The target was the cysteine-rich repeat domain protein from Leptospira, of which the sequence below may be a single domain, and the binder was a 66-residue minibinder.

Target: MKSFYFFTLIIPIYFAIDAAPKKEPPLGLCQKEIGTFCQDRNILNQLMECLKKDESRLSSSCKHQLGSLIEEFKTKMESCKDDRAKFCRWVVPGGGRIIKCLKDRETEISTFCKETLKELYKPLN
Starting binder: QLENFNFDLEKYIKKDPELQKIYEEFLKEYGDYDNGLFYSKEEMKEYKKKYKKFAKAYIKEVKELQ

This is the structural model for those sequences.
Amino acid sequence: MKSFYFFTLIIPIYFAIDAAPKKEPPLGLCQKEIGTFCQDRNILNQLMECLKKDESRLSSSCKHQLGSLIEEFKTKMESCKDDRAKFCRWVVPGGGRIIKCLKDRETEISTFCKETLKELYKPLN
Amino acid sequence: QLENFNFDLEKYIKKDPELQKIYEEFLKEYGDYDNGLFYSKEEMKEYKKKYKKFAKAYIKEVKELQ
């Protein structure tokens, strides 16, 4: 009659679901701006470039999110430093030209650099 | 001539060790705006001013060797 202790051992698997890391959509705070003047772009680096060129037209929240994302990738691009010096040394900065040069050499660059480029070329639907 | 800076400078720098040295000194002094990857219109305008100053100095020096 006191055999119900098995049922009380249901692990309190706390809805750790809320603790699961949720990745915010990149540029989710820029949806209006994207639909207004960047709607013909669907790749992350193209969207970042388009929004950055017209930075003065961005809402404060979009501008902040874009700036944070740009700083994140500035840091991640440190993984491409040697690859840039080896393969793209003389490429003029700006307009995504260095990223494109490294992407064109994807089979020859370091794994960490390749992973950073995969993030930059991620399609956004 | 130099107004097409964005397109063909790499070709000339790759072929000319003197240009390579001058280009690297330009990047040290003015920065390449880092590989932050993305310039606003205002940032690009400032970069182009610095580049034009460099390119004019280089062209003048090359002409004086002729």
């Amino acid at each position: 009659m006191k055999s119900f202790y098995f049922f009380t051992l249901i692990i309190p698997i706390y809805f750790a679901i809320d603790a699961a890391p949720k990745k915010e959509p990149p540029l989710g705070l820029c949806q209006k701006e994207i639909g207004t003047f960047c709607q013909d772009r669907n790749i992350l680096n193209q969207l970042m470039e388009c929004l950055k060129k017209d930075e003065s037209r961005l809402s404060s929240s979009c501008k902040h999110q874009l700036g944070s994302l740009i700083e994140e990738f500035k840091t991640k691009m440190e993984s491409c430093k040697d690859d840039r010096a080896k393969f793209c040394r003389w490429v003029v900065p700006g307009g995504g030209r260095i990223i494109k040069c490294l992407k064109d050499r994807e089979t020859e660059i370091s794994t960490f650099c390749k992973e950073t480029l995969k993030e930059l070329y991620k399609p956004l639907n | 001539q130099l107004e097409n800076f964005n397109f063909d400078l790499e070709k000339y720098i790759k072929k000319d060790p003197e240009l390579q040295k001058i280009y690297e000194e330009f990047l040290k002094e003015y920065g390449d705006y880092d590989n932050g990857l993305f310039y606003s219109k205002e940032e690009m305008k400032e970069y182009k001013k610095k580049y034009k100053k460099f390119a004019k100095a280089y062209i003048k020096e090359v002409k004086e060797l002729q």

Nothing here was measured: the structures were computed, and the effect of each sequence change was inferred from how confidently a model predicted the interface.

The first mutant carried E10D/Y23Q. Basically, the pair was predicted to push binding nowhere, and the starting design remained the current lead. E10D shortened an acidic side chain in the binder's first helix, while Y23Q replaced an aromatic ring in the second helix with a smaller polar amide. Neither the starting design nor the mutant was placed on the target with any confidence, so there were no reliable contacts at either position to compare. The result says little about the chemistry of either residue.

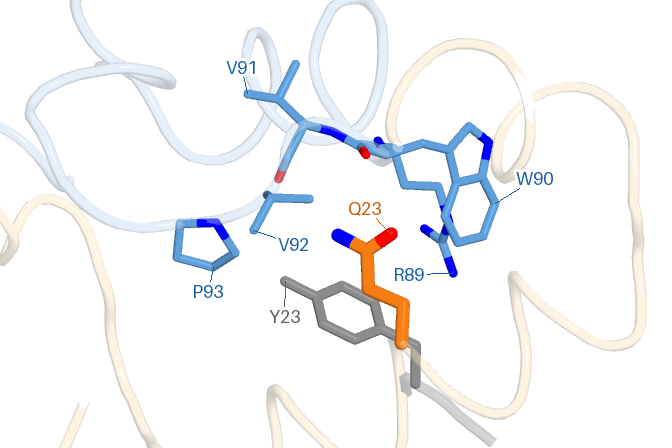
Close-up of Y23Q, with the old side chain in gray, the new one in orange and target residues R89, W90, V91, V92 and P93 in blue. Dashes in these pictures mark polar contacts in a single prediction; the text follows the consensus of the predictions, so the two can differ.

The second mutant combined E10D with E24D, a second shortening of glutamate to aspartate, this time in helix 2. Think of E10D/E24D as a predicted upgrade to binding; both substitutions were carried forward. The model now placed the binder with more confidence. D24 formed a salt bridge with the target's R89, and D10 made slight contact with the target's W90. The opposite charges of D24 and R89 probably helped, although E24 had carried the same charge, so charge alone cannot explain the gain. The two substitutions were not separated.

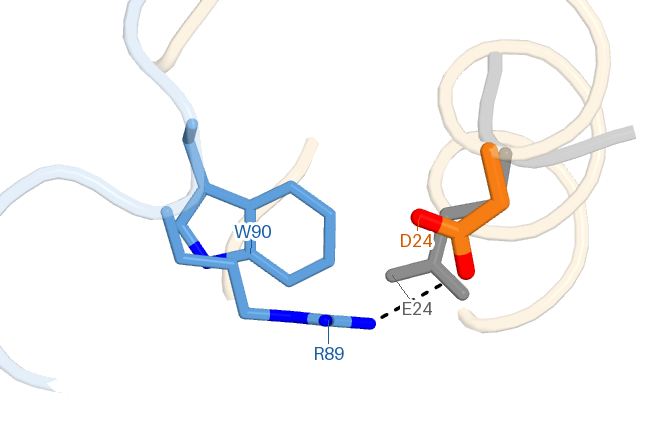
Close-up of E24D, with target residues R89 and W90.

Next came F38K/S40D, two substitutions in the loop between helices 2 and 3. F38K/S40D on the target: probable impairment, and a large one, so the current lead was kept. In that lead, F38 had rested against the target's M48 and I70, and S40 had lightly touched K52, K53 and E55. The mutant had no dependable placement, and both sets of contacts went with it. A likely reason is that lysine's charge suits the nonpolar surface of M48 and I70 poorly. The share due to S40D is unknown.

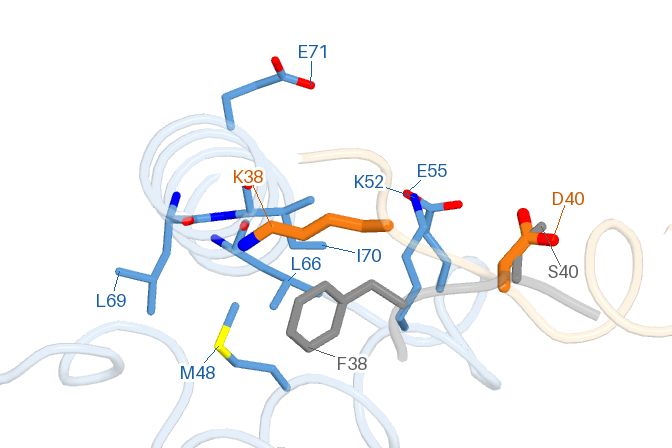
Close-up of F38K and S40D, the mutant laid onto the earlier design's pose, with target residues M48, K52, E55, L66, L69, I70 and E71.

Another mutant changed three positions in the same loop, G31L/D32E/D34G. Now, when it came to this trio, binding to the target was predicted to get much worse, and none of it was kept. G31 had lightly touched the target's R84 and P93, and D32 had also brushed R84. D34 had done more, packing against K74 and forming a salt bridge with it. None of these contacts survived with confidence. Glycine has no side chain with which to replace the acid of D34, which may account for part of the loss, but G31L and D32E could have contributed too.

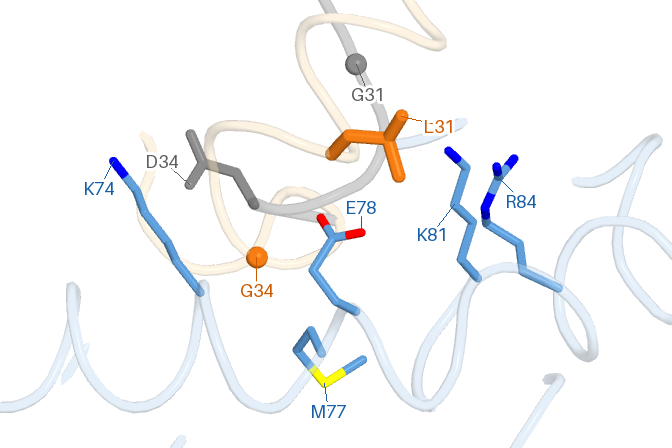
Close-up of D34G and G31L, with target residues K74, M77, E78, K81 and R84.

The mutant D10E/E61R restored glutamate at position 10 and reversed a charge in helix 3. Basically, D10E/E61R was predicted to push binding strongly upward, and it became the current lead, with D24 retained. Where D10 had only grazed the target's W90, E10 packed against it. R61, like E61 before it, had no steady target contact. Elsewhere, the backbone of E3 gained a hydrogen bond to R97, while K14, Q20 and Y23 gave up their packing on W90. Glutamate's extra length may have helped it cover the tryptophan, but the contacts do not settle how much either substitution contributed.

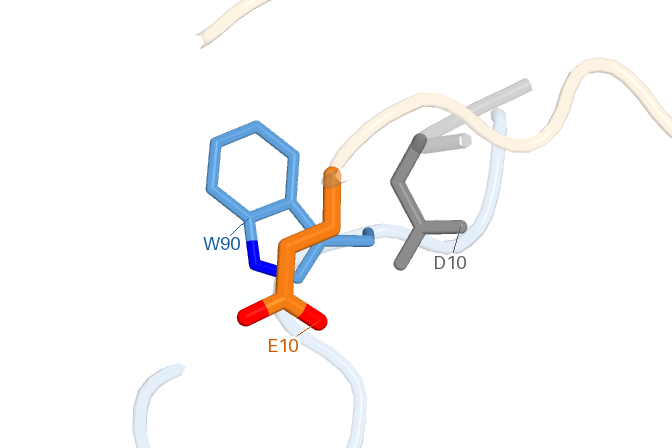
Close-up of D10E, the old binder laid onto the new pose, with target residue W90.

L9E/Y47F then altered helices 1 and 3. Think of L9E/Y47F as a predicted downgrade to binding, and a severe one; the current lead stayed in place. L9 had packed on the target's W90 and V92. Y47 had packed on P93 and G94, while its side chain hydrogen-bonded to the backbone of P93 and also to R97. The mutant kept no confident contact at either position. The inference is that L9E put charge against a nonpolar patch while Y47F removed the hydroxyl needed for hydrogen bonding. Which loss mattered more cannot be told.

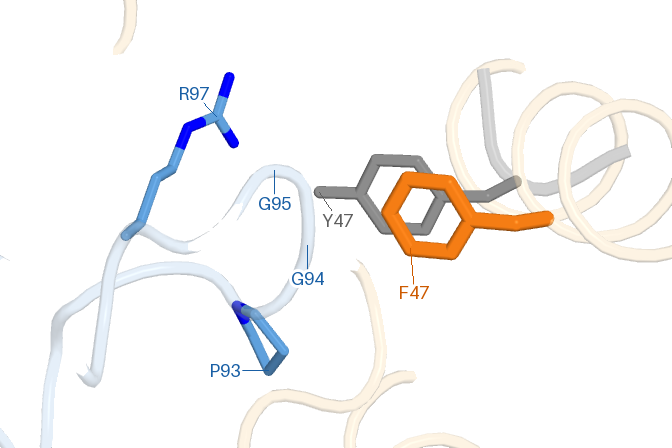
Close-up of Y47F, with target residues P93, G94, G95 and R97.

The next mutant was L9V/L27I/G36P, with two modest trims or reshapings of nonpolar side chains and a proline in the loop. L9V/L27I/G36P on the target: probable impairment, again large, and the lead was unchanged. V9 still packed on the target's W90 but lost V92, whereas I27 held on to P93 just as L27 had. At position 36, light contact with I70 and M77 gave way to light contact with E49 and K52. The whole pose shifted, and E10 lost its packing on W90. Proline's rigidity may have disturbed the loop, though the trio leaves that unproven.

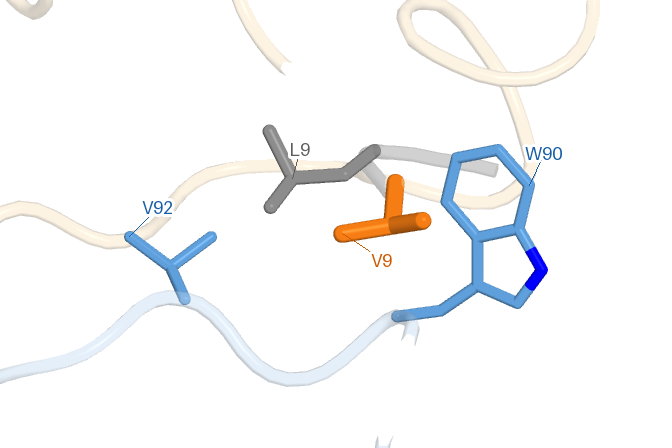
Close-up of L9V, with target residues W90 and V92.

F38M/Y51F followed, one substitution in the loop and one in helix 3. Now, when it came to F38M/Y51F, binding to the target was predicted to get worse, though less drastically than in the mutants that lost their pose, and the lead was kept. F38 had packed across the target's N45, M48, E49, K52, I70 and L120; M38 retained only M48 and I70. Y51 had packed on V92 and R97, and F51 kept only V92. Methionine is nonpolar but lacks the flat aromatic ring, which probably explains some of the narrower contact. F26 also lost V92.

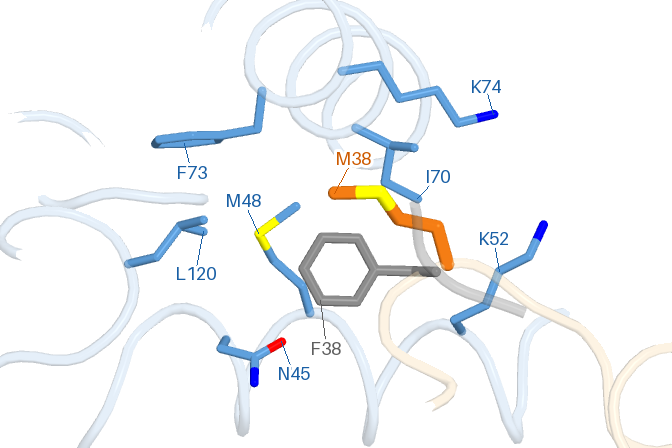
Close-up of F38M, with target residues N45, M48, K52, I70, F73, K74 and L120.

A mutant with F26K/S40E placed new charges in helix 2 and the loop. Basically, F26K/S40E was predicted to push binding sharply downward, and neither substitution was carried forward. F26 had packed on the target's V92, while S40 had made light contact with K52 and K53. The mutant was not confidently placed, so neither contact could be recovered. Lysine probably fits poorly against nonpolar V92. Glutamate at position 40 might have been expected to suit the two lysines, yet any such attraction did not rescue this pair.

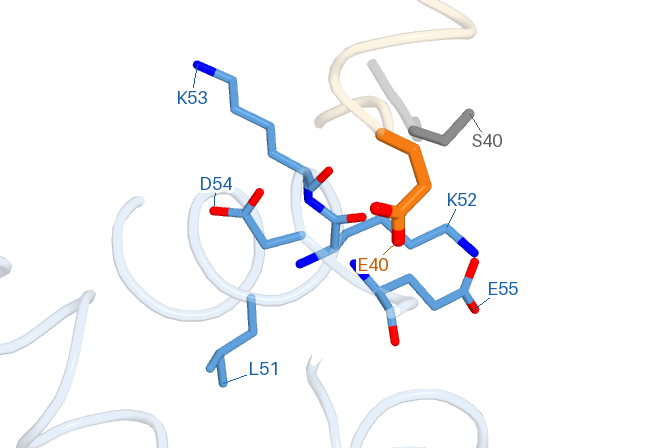
Close-up of S40E, the mutant laid onto the earlier design's pose, with target residues L51, K52, K53, D54 and E55.

L9S/F26L/K41E touched all three helices. Think of L9S/F26L/K41E as another predicted downgrade to binding, also large, and the current lead stood. S9 still packed on the target's W90, and its side chain gained a hydrogen bond to the W90 backbone, but it lost V92. L26 moved from V92 to P93. K41 had packed on K53 and formed a salt bridge with D54; E41 had no steady target contact. Reversing the charge near acidic D54 probably cost that salt bridge. The pose shifted as well, and F38 lost N45 and M48, so the blame remained shared.

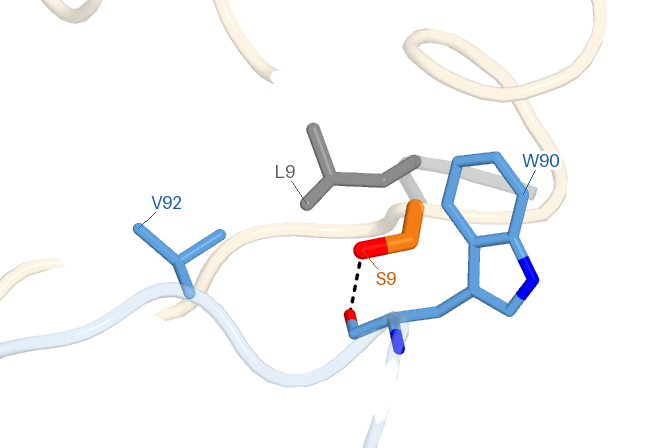
Close-up of L9S, with target residues W90 and V92.

D34G/F38L/Y47M changed two loop residues and one in helix 3. D34G/F38L/Y47M on the target: probable impairment, large once more, with the lead retained. In that lead, the side chain of D34 had hydrogen-bonded to the backbone of the target's G94, R97 and I98. F38 had packed broadly around M48 and I70, and Y47 had hydrogen-bonded to the P93 backbone and to R97. No confident contact remained at any of the three positions. Glycine and methionine could not replace the polar groups that had made those hydrogen bonds, a plausible cause, while the effect of F38L stayed hidden within the combination.

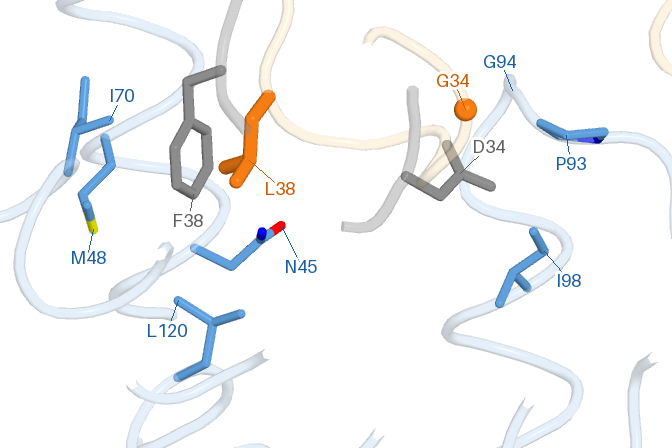
Close-up of F38L and D34G, the mutant laid onto the earlier design's pose, with target residues N45, M48, I70, P93, G94, I98 and L120.

E3A/K28E/L37A came next, two changes to alanine and a charge reversal. Now, when it came to E3A/K28E/L37A, binding to the target was predicted to get better, and all three substitutions entered the current lead. A3 kept the backbone hydrogen bond to the target's R97, so the glutamate side chain was not needed for it. Position 28 had no steady target contact before or after. L37 had packed on K74; A37 packed on M48 and E49 instead, while F38 gave up N45, E49 and K52. The smaller alanine may have let the loop settle differently, but the gain cannot be assigned to one substitution.

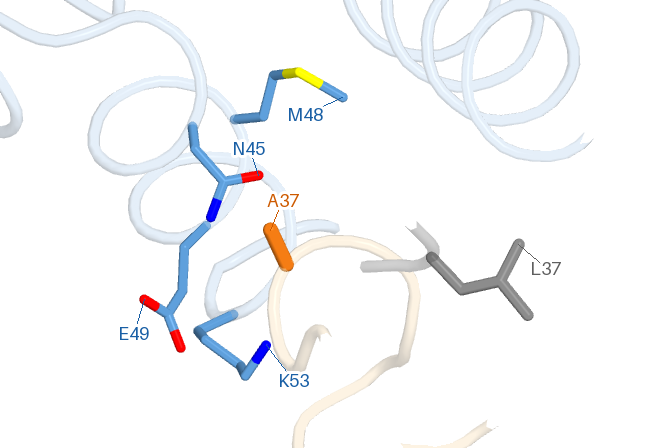
Close-up of L37A, the old binder laid onto the new pose, with target residues N45, M48, E49 and K53.

The mutant Y33P/G36L/K41D revisited the loop and the start of helix 3. Basically, Y33P/G36L/K41D was predicted to push binding far downward, and the lead did not change. Y33 had lightly touched the target's P93 and G94, the backbone of G36 had hydrogen-bonded to K53, and K41 had packed on K53. The mutant held no trustworthy pose, and all of these contacts disappeared. Exchanging a flexible glycine for leucine and a tyrosine for rigid proline probably strained the loop, although K41D could also have done harm.

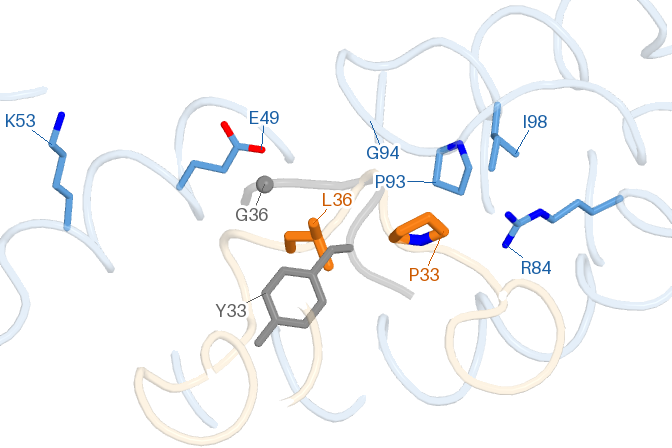
Close-up of Y33P and G36L, with target residues E49, K53, R84, P93, G94 and I98.

E10S/Y30N/Y39I replaced an acid and two tyrosines. Think of E10S/Y30N/Y39I as a predicted downgrade to binding, and a large one; the lead was kept. E10 had packed on the target's W90, but S10 had no steady contact. Y30 had grazed P93, and N30 did not. The backbone of Y39 had hydrogen-bonded to K53; I39 only brushed K52 and K53. Elsewhere, A3 lost its backbone bond to R97 and N35 its hydrogen bond to N45. Serine was probably too short to cover W90, but that was only one of several losses.

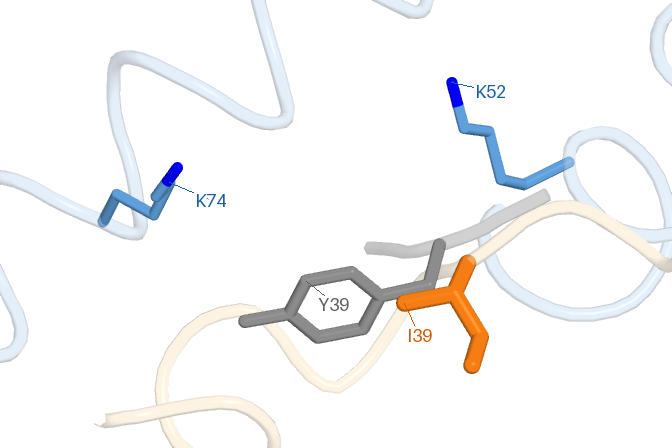
Close-up of Y39I, with target residues K52 and K74.

E10Y/I13V changed two neighbors on helix 1. E10Y/I13V on the target: probable impairment, and a large one, so E10 and I13 stayed. The contacts give little hint of why. Y10 and V13 both still packed on the target's W90, as E10 and I13 had, and K14 gained packing there too. An aromatic side chain beside a tryptophan might have seemed favorable, yet more contact with W90 did not bring a better prediction. The contacts leave this result unexplained.

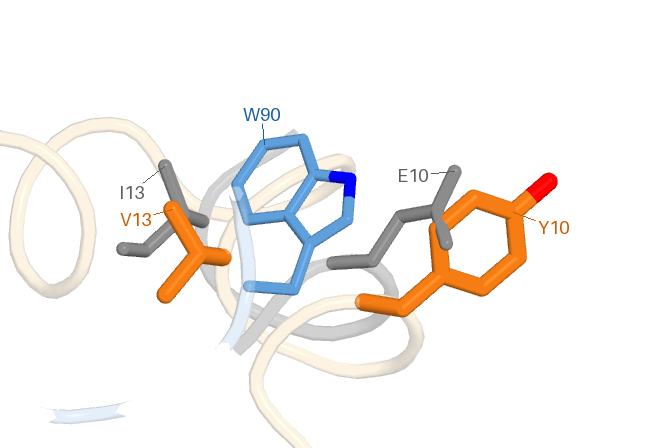
Close-up of I13V and E10Y, with target residue W90.

A37M/Y47K paired a larger loop side chain with a charged one in helix 3. Now, when it came to A37M/Y47K, binding to the target was predicted to get much worse, and neither substitution was adopted. M37 actually widened its packing, from the target's M48 and E49 to N45 and L120 as well. K47, however, had no steady contact, whereas Y47 had packed on G94 and hydrogen-bonded to the P93 backbone and to R97. Lysine's positive charge probably sat badly near R97. D34 also lost its hydrogen bonds to the backbones of G94 and I99.

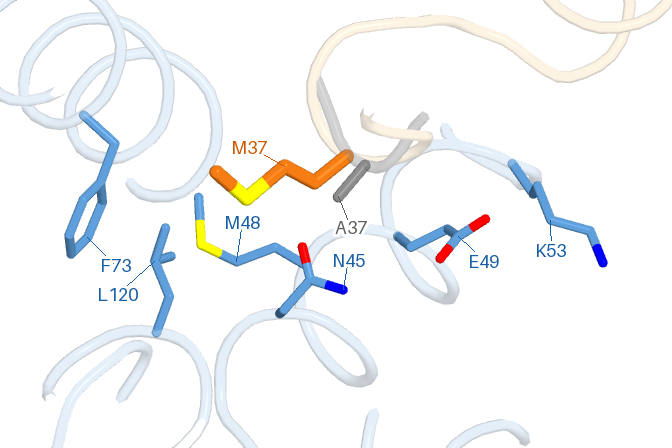
Close-up of A37M, with target residues N45, M48, E49, K53, F73 and L120.

The last mutant was Y33N/F54L. Basically, Y33N/F54L was predicted to push binding well downward, and the lead held. Y33 had lightly touched the target's P93 and G94, while N33 had no steady contact. L54 still packed on V92, as F54 had. Farther away, N35 lost its packing on I99, and F38 lost M48 and M77. Losing two aromatic rings may have weakened the support around these contacts, but the pair does not show which loss mattered.

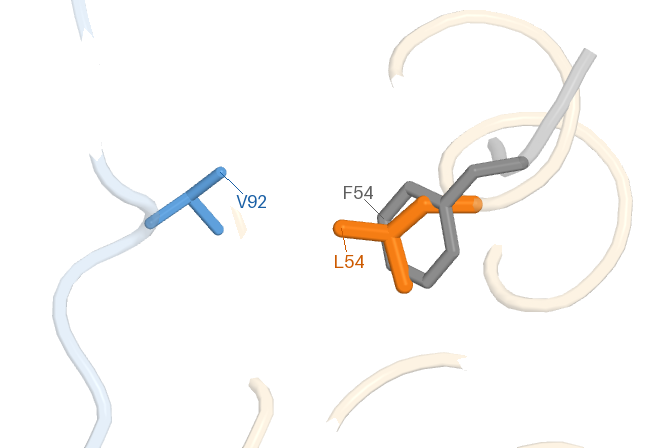
Close-up of F54L, with target residue V92.

The overall best design was therefore the lead formed by E3A/K28E/L37A, which also carried E24D and E61R, with glutamate back at position 10. Its predicted interface was confident, and it ranked far above the starting design.

Final binder: QLANFNFDLEKYIKKDPELQKIYDEFLEEYGDYDNGAFYSKEEMKEYKKKYKKFAKAYIKRVKELQ

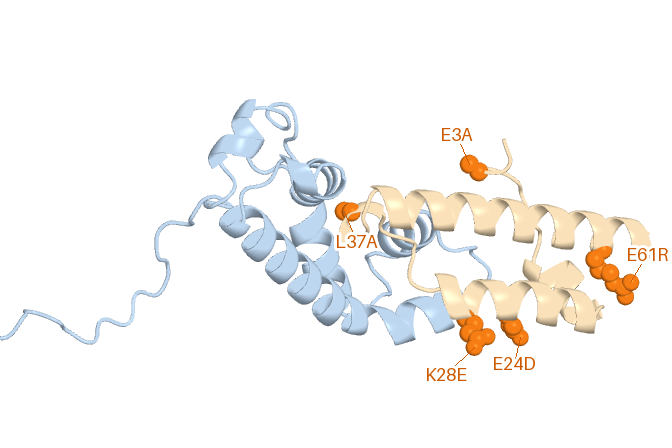
The whole final complex, with the target in pale blue, the binder in pale orange and the side chains that differ from the start as orange spheres.

The predictions favor a binder that grips two regions of this target. The first is the stretch from W90 to I99. L9 packed on W90 and V92, and its replacements by glutamate, valine and serine all appeared in weaker mutants, so a full-sized nonpolar side chain is favored there. Glutamate is favored at position 10, ahead of serine or tyrosine. Y47 appears to need both its ring and its hydroxyl: phenylalanine, methionine and lysine all came with large losses. D34 offers an acid that can bond to the target's exposed backbone, and both mutants with glycine there did badly.

The second region is the helical surface around M48, I70, F73 and M77. Phenylalanine is favored at position 38, since lysine, methionine and leucine all accompanied losses. Beside it, alanine at 37 belonged to an improved combination, and K41 is better left basic near K53 and D54. G36 is best kept as glycine, with its backbone bonded to K53.

What to avoid, then, is charge against the nonpolar patches, loss of the polar groups on Y47 and D34, and proline or bulk in the connecting loop. Added contact is no guarantee either, as E10Y/I13V and A37M/Y47K showed. Every mutant changed at least two residues, so these remain preferences drawn from combinations, not proven effects of single residues.